# A minibinder for a Propionivibrio GNAT acetyltransferase

The target is an acetyltransferase (GNAT) domain-containing protein from Propionivibrio.

Target sequence: MSSPEEIHYSVSARLDAEELGQLLAAAAGSAYTEAMLTRLIEGSTAYVTARAGDRLVGFGRLLSDGAVTAYINNMAVSPDHQDRGIGGRLLDLLVETAGEVKSIYLYTDTADAFYLRHDFRPSEKRLYVRRRDDTSSIDAPQS

Starting binder sequence: QRNPFANALIYLTRNGRYLEDYFRLGISARELRRRFEEALRAAGGDEERAARIYAERLEEIRRAA

A model of the two together, with the target as the first chain:
């Protein structure tokens, strides 16, 4: 294997909503609006990026109170850069960035083996979710 | 700031290239954090000074490789 491109990792570096949206759509099928992505970037305690040159090829983010609870979400690696250790590097950076918090949580539909290899285990307690109705006033036209 | 390690990495990696240099040298994310904790102790808990000490020590490692 040659080393035709170097992967650069950063923590909470400048990140455009448009390029993040493209990565999440390609890697996870996610369809966030640019407004949601902007708030996601600004509202995360930290996030990590992987770049091949200027191209965003990996992402993950952390929500944390710095002591008790942290969540990792939106882990994504571009389909054409998978199986190169990028996801593991991103996850390791996020776990270390969470530091000494008591617990780090995530949920995954399809990546159980990956997270089990990185010392995550299924929770013994059930996760409950409350979903906002799409007819809610937050997403209604404002004009 | 509630995440001094993340802030130190931001200070260190203004162009993102520095983290890959350390990974290539076999320095894991966990070791990056341990070295930050050492710099923080050397700085007497001063996070801004710790970030500067941390960046200086990591640059010395990179140059020596």
């Amino acid at each position: 294997m040659s080393s035709p491109e170097e992967i650069h990792y950063s923590v909470s570096a400048r990140l455009d909503a448009e390029e993040l949206g493209q990565l999440l759509a390609a890697a996870a099928g996610s369809a966030y609006t640019e407004a949601m992505l902007t708030r996601l970037i600004e509202g995360s305690t930290a996030y990590v990026t992987a770049r091949a040159g200027d191209r965003l090829v990996g992402f993950g983010r952390l929500l944390s109170d710095g002591a008790v609870t942290a969540y990792i979400n939106n882990m994504a690696v571009s389909p054409d850069h998978q199986d190169r250790g990028i996801g593991g590097r991103l996850l390791d950076l996020l776990v270390e960035t969470a530091g000494e918090v008591k617990s780090i949580y995530l949920y995954t539909d399809t990546a159980d083996a990956f997270y089990l290899r990185h010392d995550f285990r299924p929770s013994e307690k059930r996760l409950y979710v409350r979903r906002r109705d799409d007819t809610s006033s937050i997403d209604a036209p404002q004009s | 700031q509630r995440n001094p390690f993340a802030n130190a990495l931001i200070y260190l990696t203004r162009n993102g290239r520095y983290l890959e240099d350390y990974f290539r040298l076999g320095i894991s994310a966990r070791e990056l954090r341990r070295r930050f904790e050492e710099a923080l102790r050397a700085a007497g808990g001063d996070e801004e000074r710790a970030a500067r000490i941390y960046a200086e020590r990591l640059e010395e490692i990179r140059r020596a490789a």

All structures and binding effects here are computed predictions, and experiments might show otherwise.

## Along the binder's first three helices

The variant with I to Y at position 10 and D to L at position 21 shows far poorer predicted binding. In the parent sequence, I10 on helix 1 rests against target S12, while D21 on helix 2 sits near the similarly charged target E6. Removing that repulsion looks attractive, but the variant cannot be placed reliably on the target, and either mutation could be responsible.

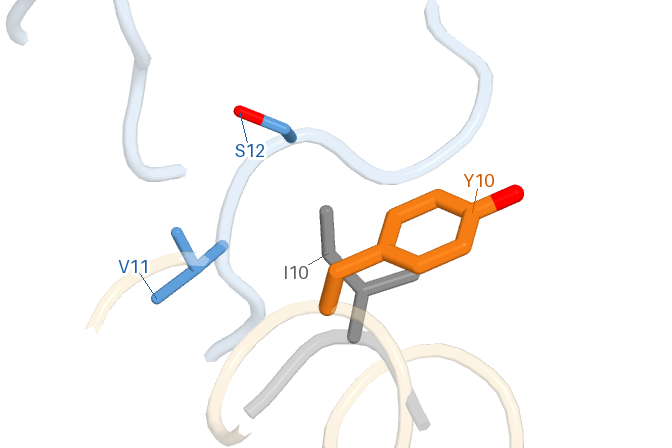
I to Y at position 10, overlaid on the parent pose near target V11 and S12, with the old side chain gray, the new one orange and target residues blue. Here and below, any dashes link polar atoms that lie close in one sampled model; some don't hold up in repeat predictions, and the text doesn't count them.

Changing R to I at position 33 greatly reduces modelled binding. This helix 3 arginine lies against target E96 and G99 and forms a salt bridge with E96. Isoleucine has neither the charge nor the reach, which probably explains why no convincing complex emerges.

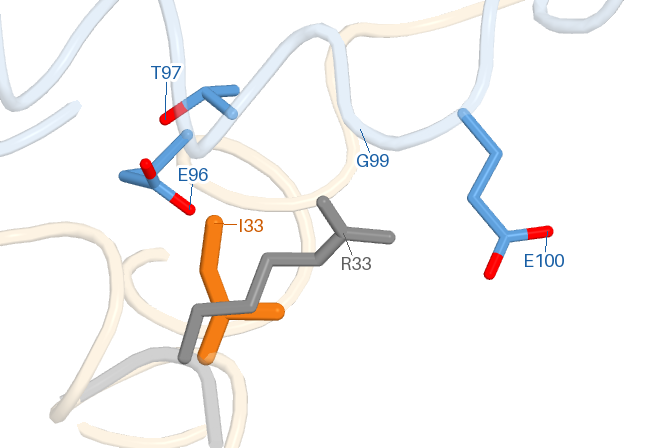
R to I at position 33, overlaid on the parent pose near target E96, G99 and E100.

For F to W at position 5 with L to K at position 19, the predicted outlook is strongly negative. Binder F5 normally covers target E96 and T97, and binder L19 meets target Y9 and L93. The variant has no dependable placement; the larger ring may not fit, or lysine may bring charge into a hydrophobic patch.

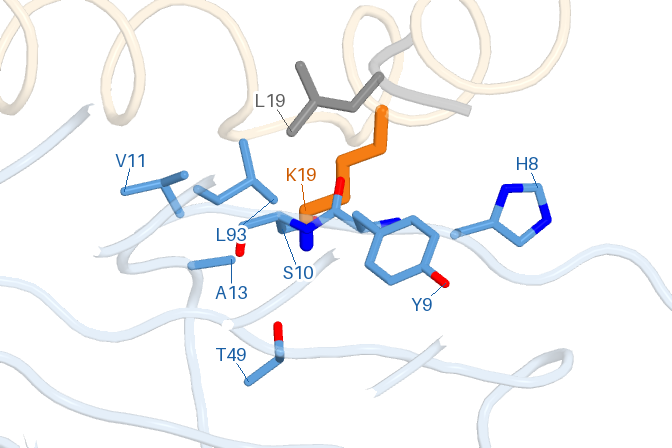
L to K at position 19, overlaid on the parent pose near target Y9, V11 and L93.

If we change R to K at position 24, the binder is predicted to bind about equally well. Lysine preserves the salt bridge from helix 2 to target E6 and also leans against that glutamate, so either positive side chain seems to serve. The parent sequence keeps R24.

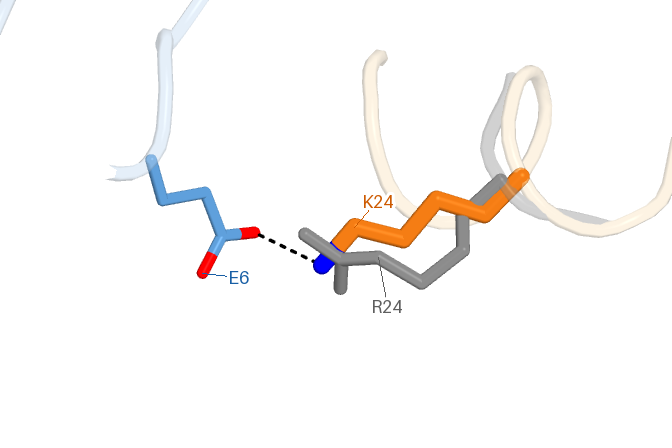
R to K at position 24, beside target E6.

The variant with G to T at position 16 and E to L at position 37 shows much poorer computed binding. Binder G16 lies in a loop with no lasting target contact, and E37 on helix 3 is near the negative charge of target E100. No clear binding mode survives. Perhaps the loop needs glycine's backbone freedom, or leucine suits this polar neighbourhood poorly.

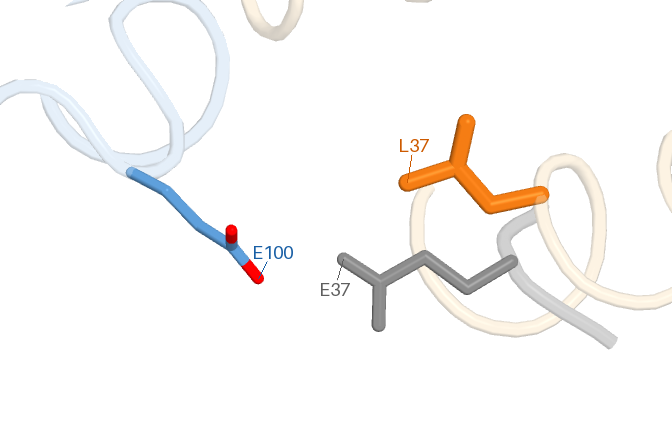
E to L at position 37, overlaid on the parent pose near target E100.

Combining F to V at position 5 with A to V at position 6 sharply reduces predicted binding. Helix 1 gives up the ring over target E96 and T97, along with an alanine that only grazes target V11 and T97. The placement becomes uncertain, plausibly because valine covers less surface than phenylalanine and its branched side chain favors helices less.

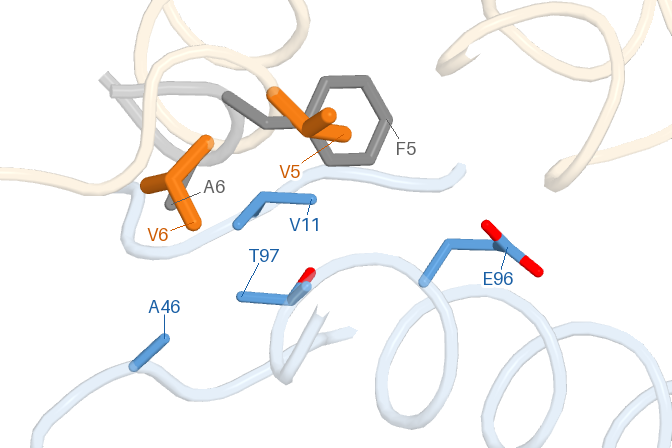
F to V at position 5 and A to V at position 6, with target V11, A46, E96 and T97.

For L to F at position 9 with F to L at position 23, the computed outlook is very unfavorable. In the parent sequence, L9 touches target V11, and F23 spans target Y9, R89 and L93. The swap preserves composition yet yields no trustworthy complex, suggesting that shape matters at one or both sites.

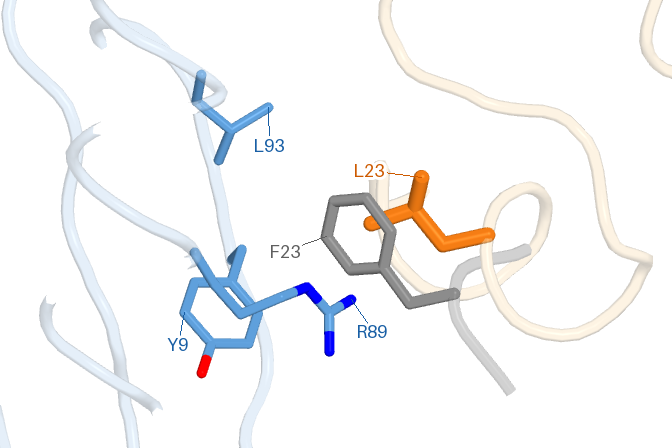
F to L at position 23, with target Y9, R89 and L93.

If we change F to A at position 5 and D to V at position 21, the binder is expected to bind far worse. Alanine can hardly replace the ring against target E96 and T97, and although valine removes a charge near target E6, the binder finds no settled position. Suspicion falls on losing F5, though it is never mutated alone.

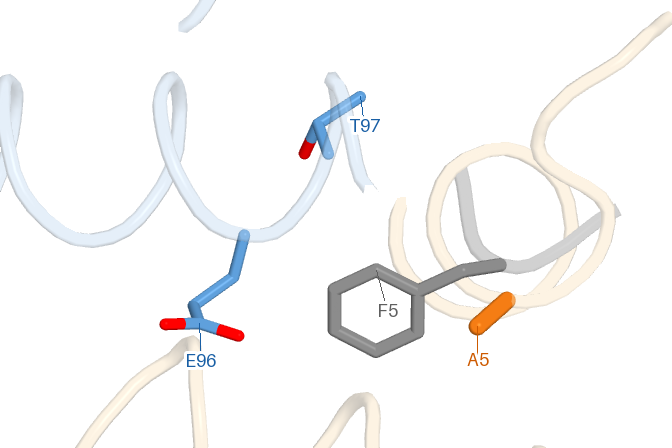
F to A at position 5, overlaid on the parent pose near target E96 and T97.

## The N-terminal loop and the helical face

The variant with N to F at position 3 shows far better predicted binding. From the binder's N-terminal loop, asparagine hydrogen bonds to the backbone of target T97; phenylalanine instead lies against target T45, S64 and G66. Those small residues probably let a flat ring come close and bury surface. Elsewhere, binder A6 settles against target T97, while binder L19 loses target L93. This becomes the parent sequence.

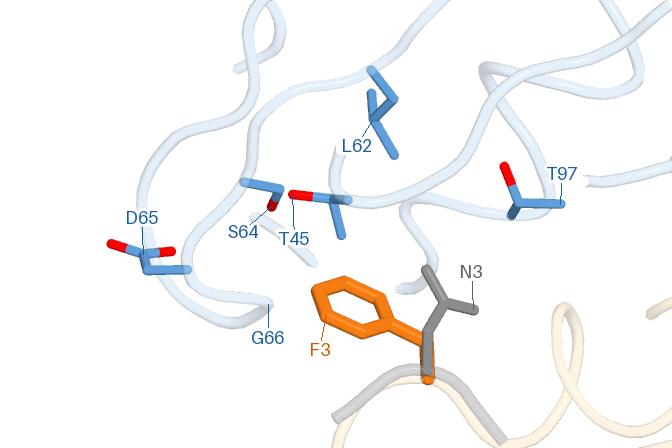
N to F at position 3, with target T45, S64, G66 and T97.

Combining L to P at position 19 with R to Q at position 33 greatly reduces modelled binding. Binder L19 touches target Y9 in the parent sequence, and R33 now pairs with target E96 and E100. Proline may distort helix 2, and neutral glutamine cannot form salt bridges; either could explain why the complex is no longer well defined.

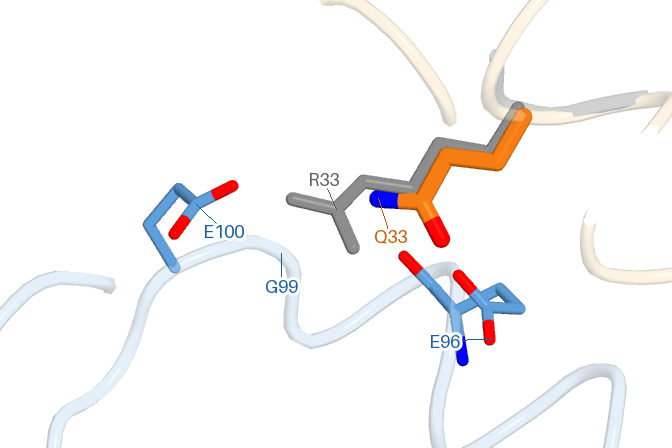
R to Q at position 33, overlaid on the parent pose near target E96, G99 and E100.

For A to L at position 6 with Y to F at position 54, the predicted outlook is positive. Leucine retains target T97 and reaches target A46, apparently filling space that alanine leaves empty. Binder F3 gains target A98 and L19 regains target L93, although R33 loses target G99 and its bridge to E100. Position 54 on helix 4 makes no lasting target contact either way, but could contribute through the fold. Both mutations are carried forward.

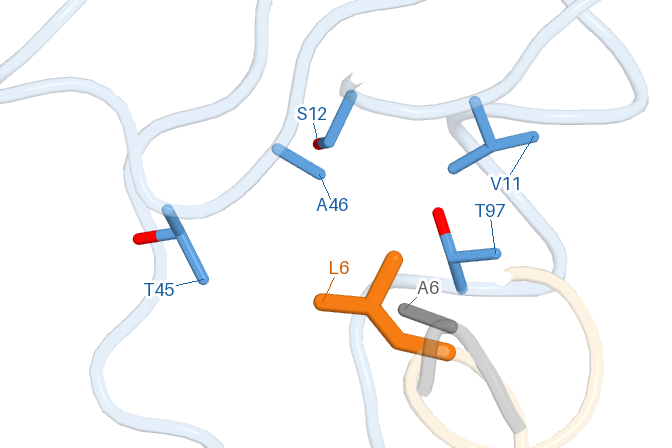
A to L at position 6, with target T45, A46 and T97.

If we change R to N at position 24 and A to Y at position 29, the binder is predicted to bind much worse. Asparagine forfeits the salt bridge to target E6. Binder A29, on helix 3, nestles against target D92, L93 and E96, where tyrosine may be too bulky. Without a reliable complex or single mutations, we cannot separate these explanations.

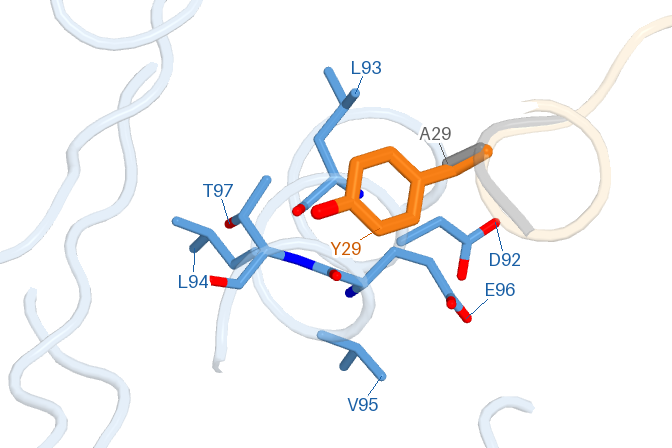
A to Y at position 29, overlaid on the parent pose near target D92, L93 and E96.

## The loop before helix 2 and the surrounding scaffold

The variant with R to F at position 17 and Y to F at position 18 shows better computed binding. Neither original loop residue holds a persistent target contact. F18 now rests against target H8, a reasonable partner for an aromatic ring, while F17 remains unengaged. The gain belongs to the pair, and both join the parent sequence.

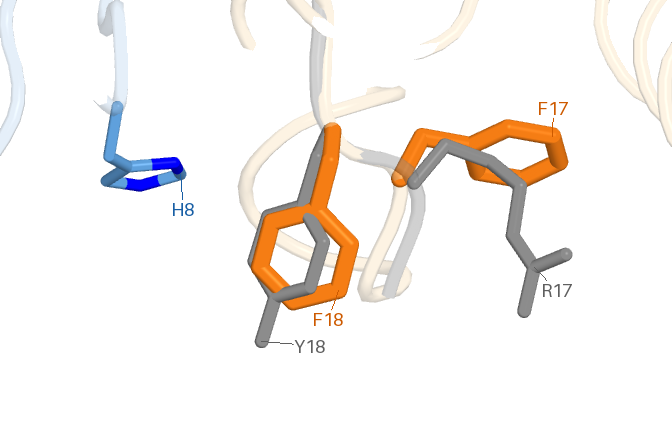
R to F at position 17 and Y to F at position 18, with target H8.

Changing F to Q at position 18 leaves predicted binding essentially unchanged. Glutamine replaces the ring contact to target H8 with a hydrogen bond, so the histidine appears to accept either kind of partner. The parent sequence keeps F18.

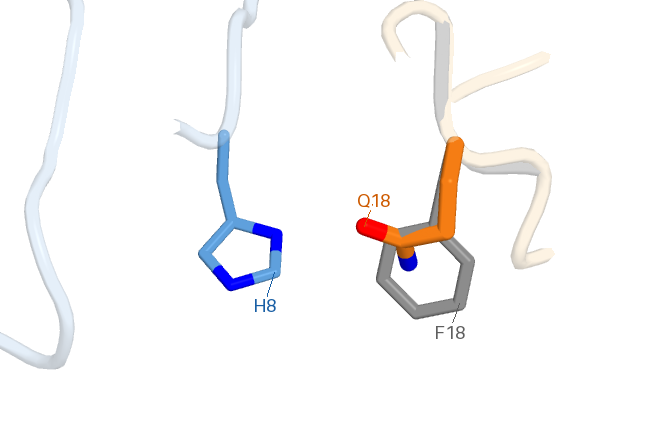
F to Q at position 18, beside target H8.

For L to Y at position 40 with F to Y at position 54, the modelled outlook is negative. These positions on helices 3 and 4 make no sustained target contact before or after, so the interface offers no explanation. The tyrosines might disturb the binder's own packing, and neither is kept.

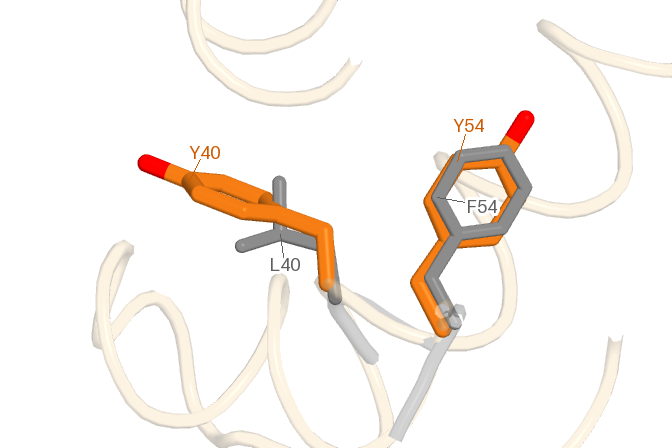
L to Y at position 40 and F to Y at position 54, with no target residue close enough to draw.

If we change T to S at position 13, the binder is expected to bind about as well. The threonine on helix 1 only brushes target V11, and serine loses even that. Binder F18 also loses target H8, which suggests that contact is dispensable. The parent sequence keeps T13.

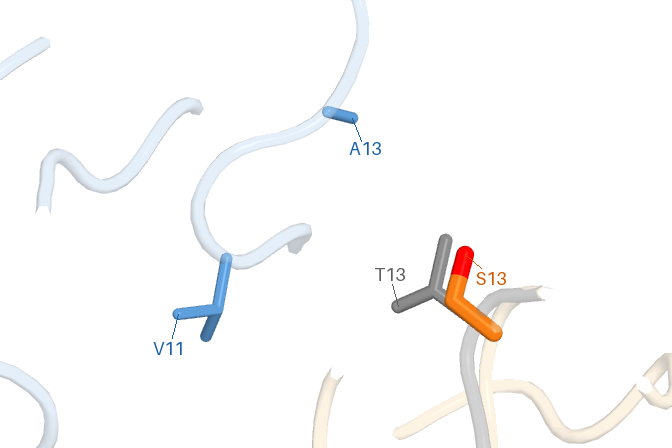
T to S at position 13, with target V11 and A13.

## The whole interface

The best design carries N to F at position 3, A to L at position 6, R to F at position 17, and Y to F at positions 18 and 54. Its complex is confidently modelled, and its predicted binding is far better than that of the starting binder.

Final binder sequence: QRFPFLNALIYLTRNGFFLEDYFRLGISARELRRRFEEALRAAGGDEERAARIFAERLEEIRRAA

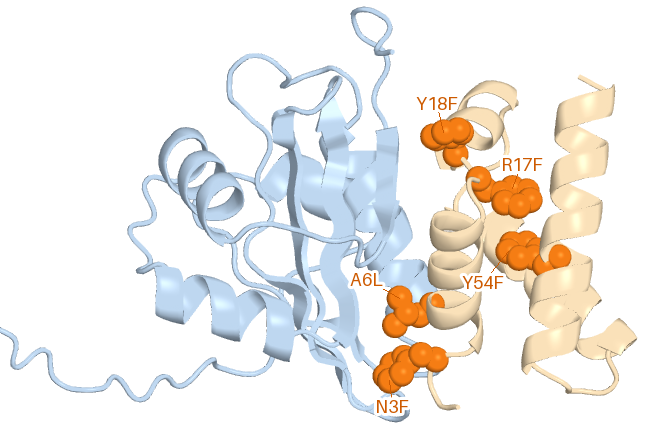
The final complex, with the target pale blue, the binder pale orange and side chains that differ from the start as orange spheres.

The predictions most clearly favor phenylalanine at binder position 3, against target T45, S64, G66 and A98. Nearby, they favor keeping F5 over target E96 and T97 and, on evidence from paired mutations, leucine at position 6 against target T45, A46 and T97. Hydrophobic binder residues L9, I10, L19 and F23 continue this surface across target Y9, V11, S12 and L93, and position 29 probably needs to stay small.

They also favor positive charge facing the target's glutamates: arginine at binder position 33 for E96 and E100, and arginine or lysine at position 24 for E6. Binder position 18 accepts phenylalanine or glutamine beside target H8.

The clearest thing to avoid is trading binder R33 for a short, uncharged side chain. Paired mutations also argue against replacing F5 or G16, swapping L9 and F23, or putting lysine or proline at position 19. Binder D21 and E37 sit near like charges, yet no variant that makes either hydrophobic is predicted to benefit.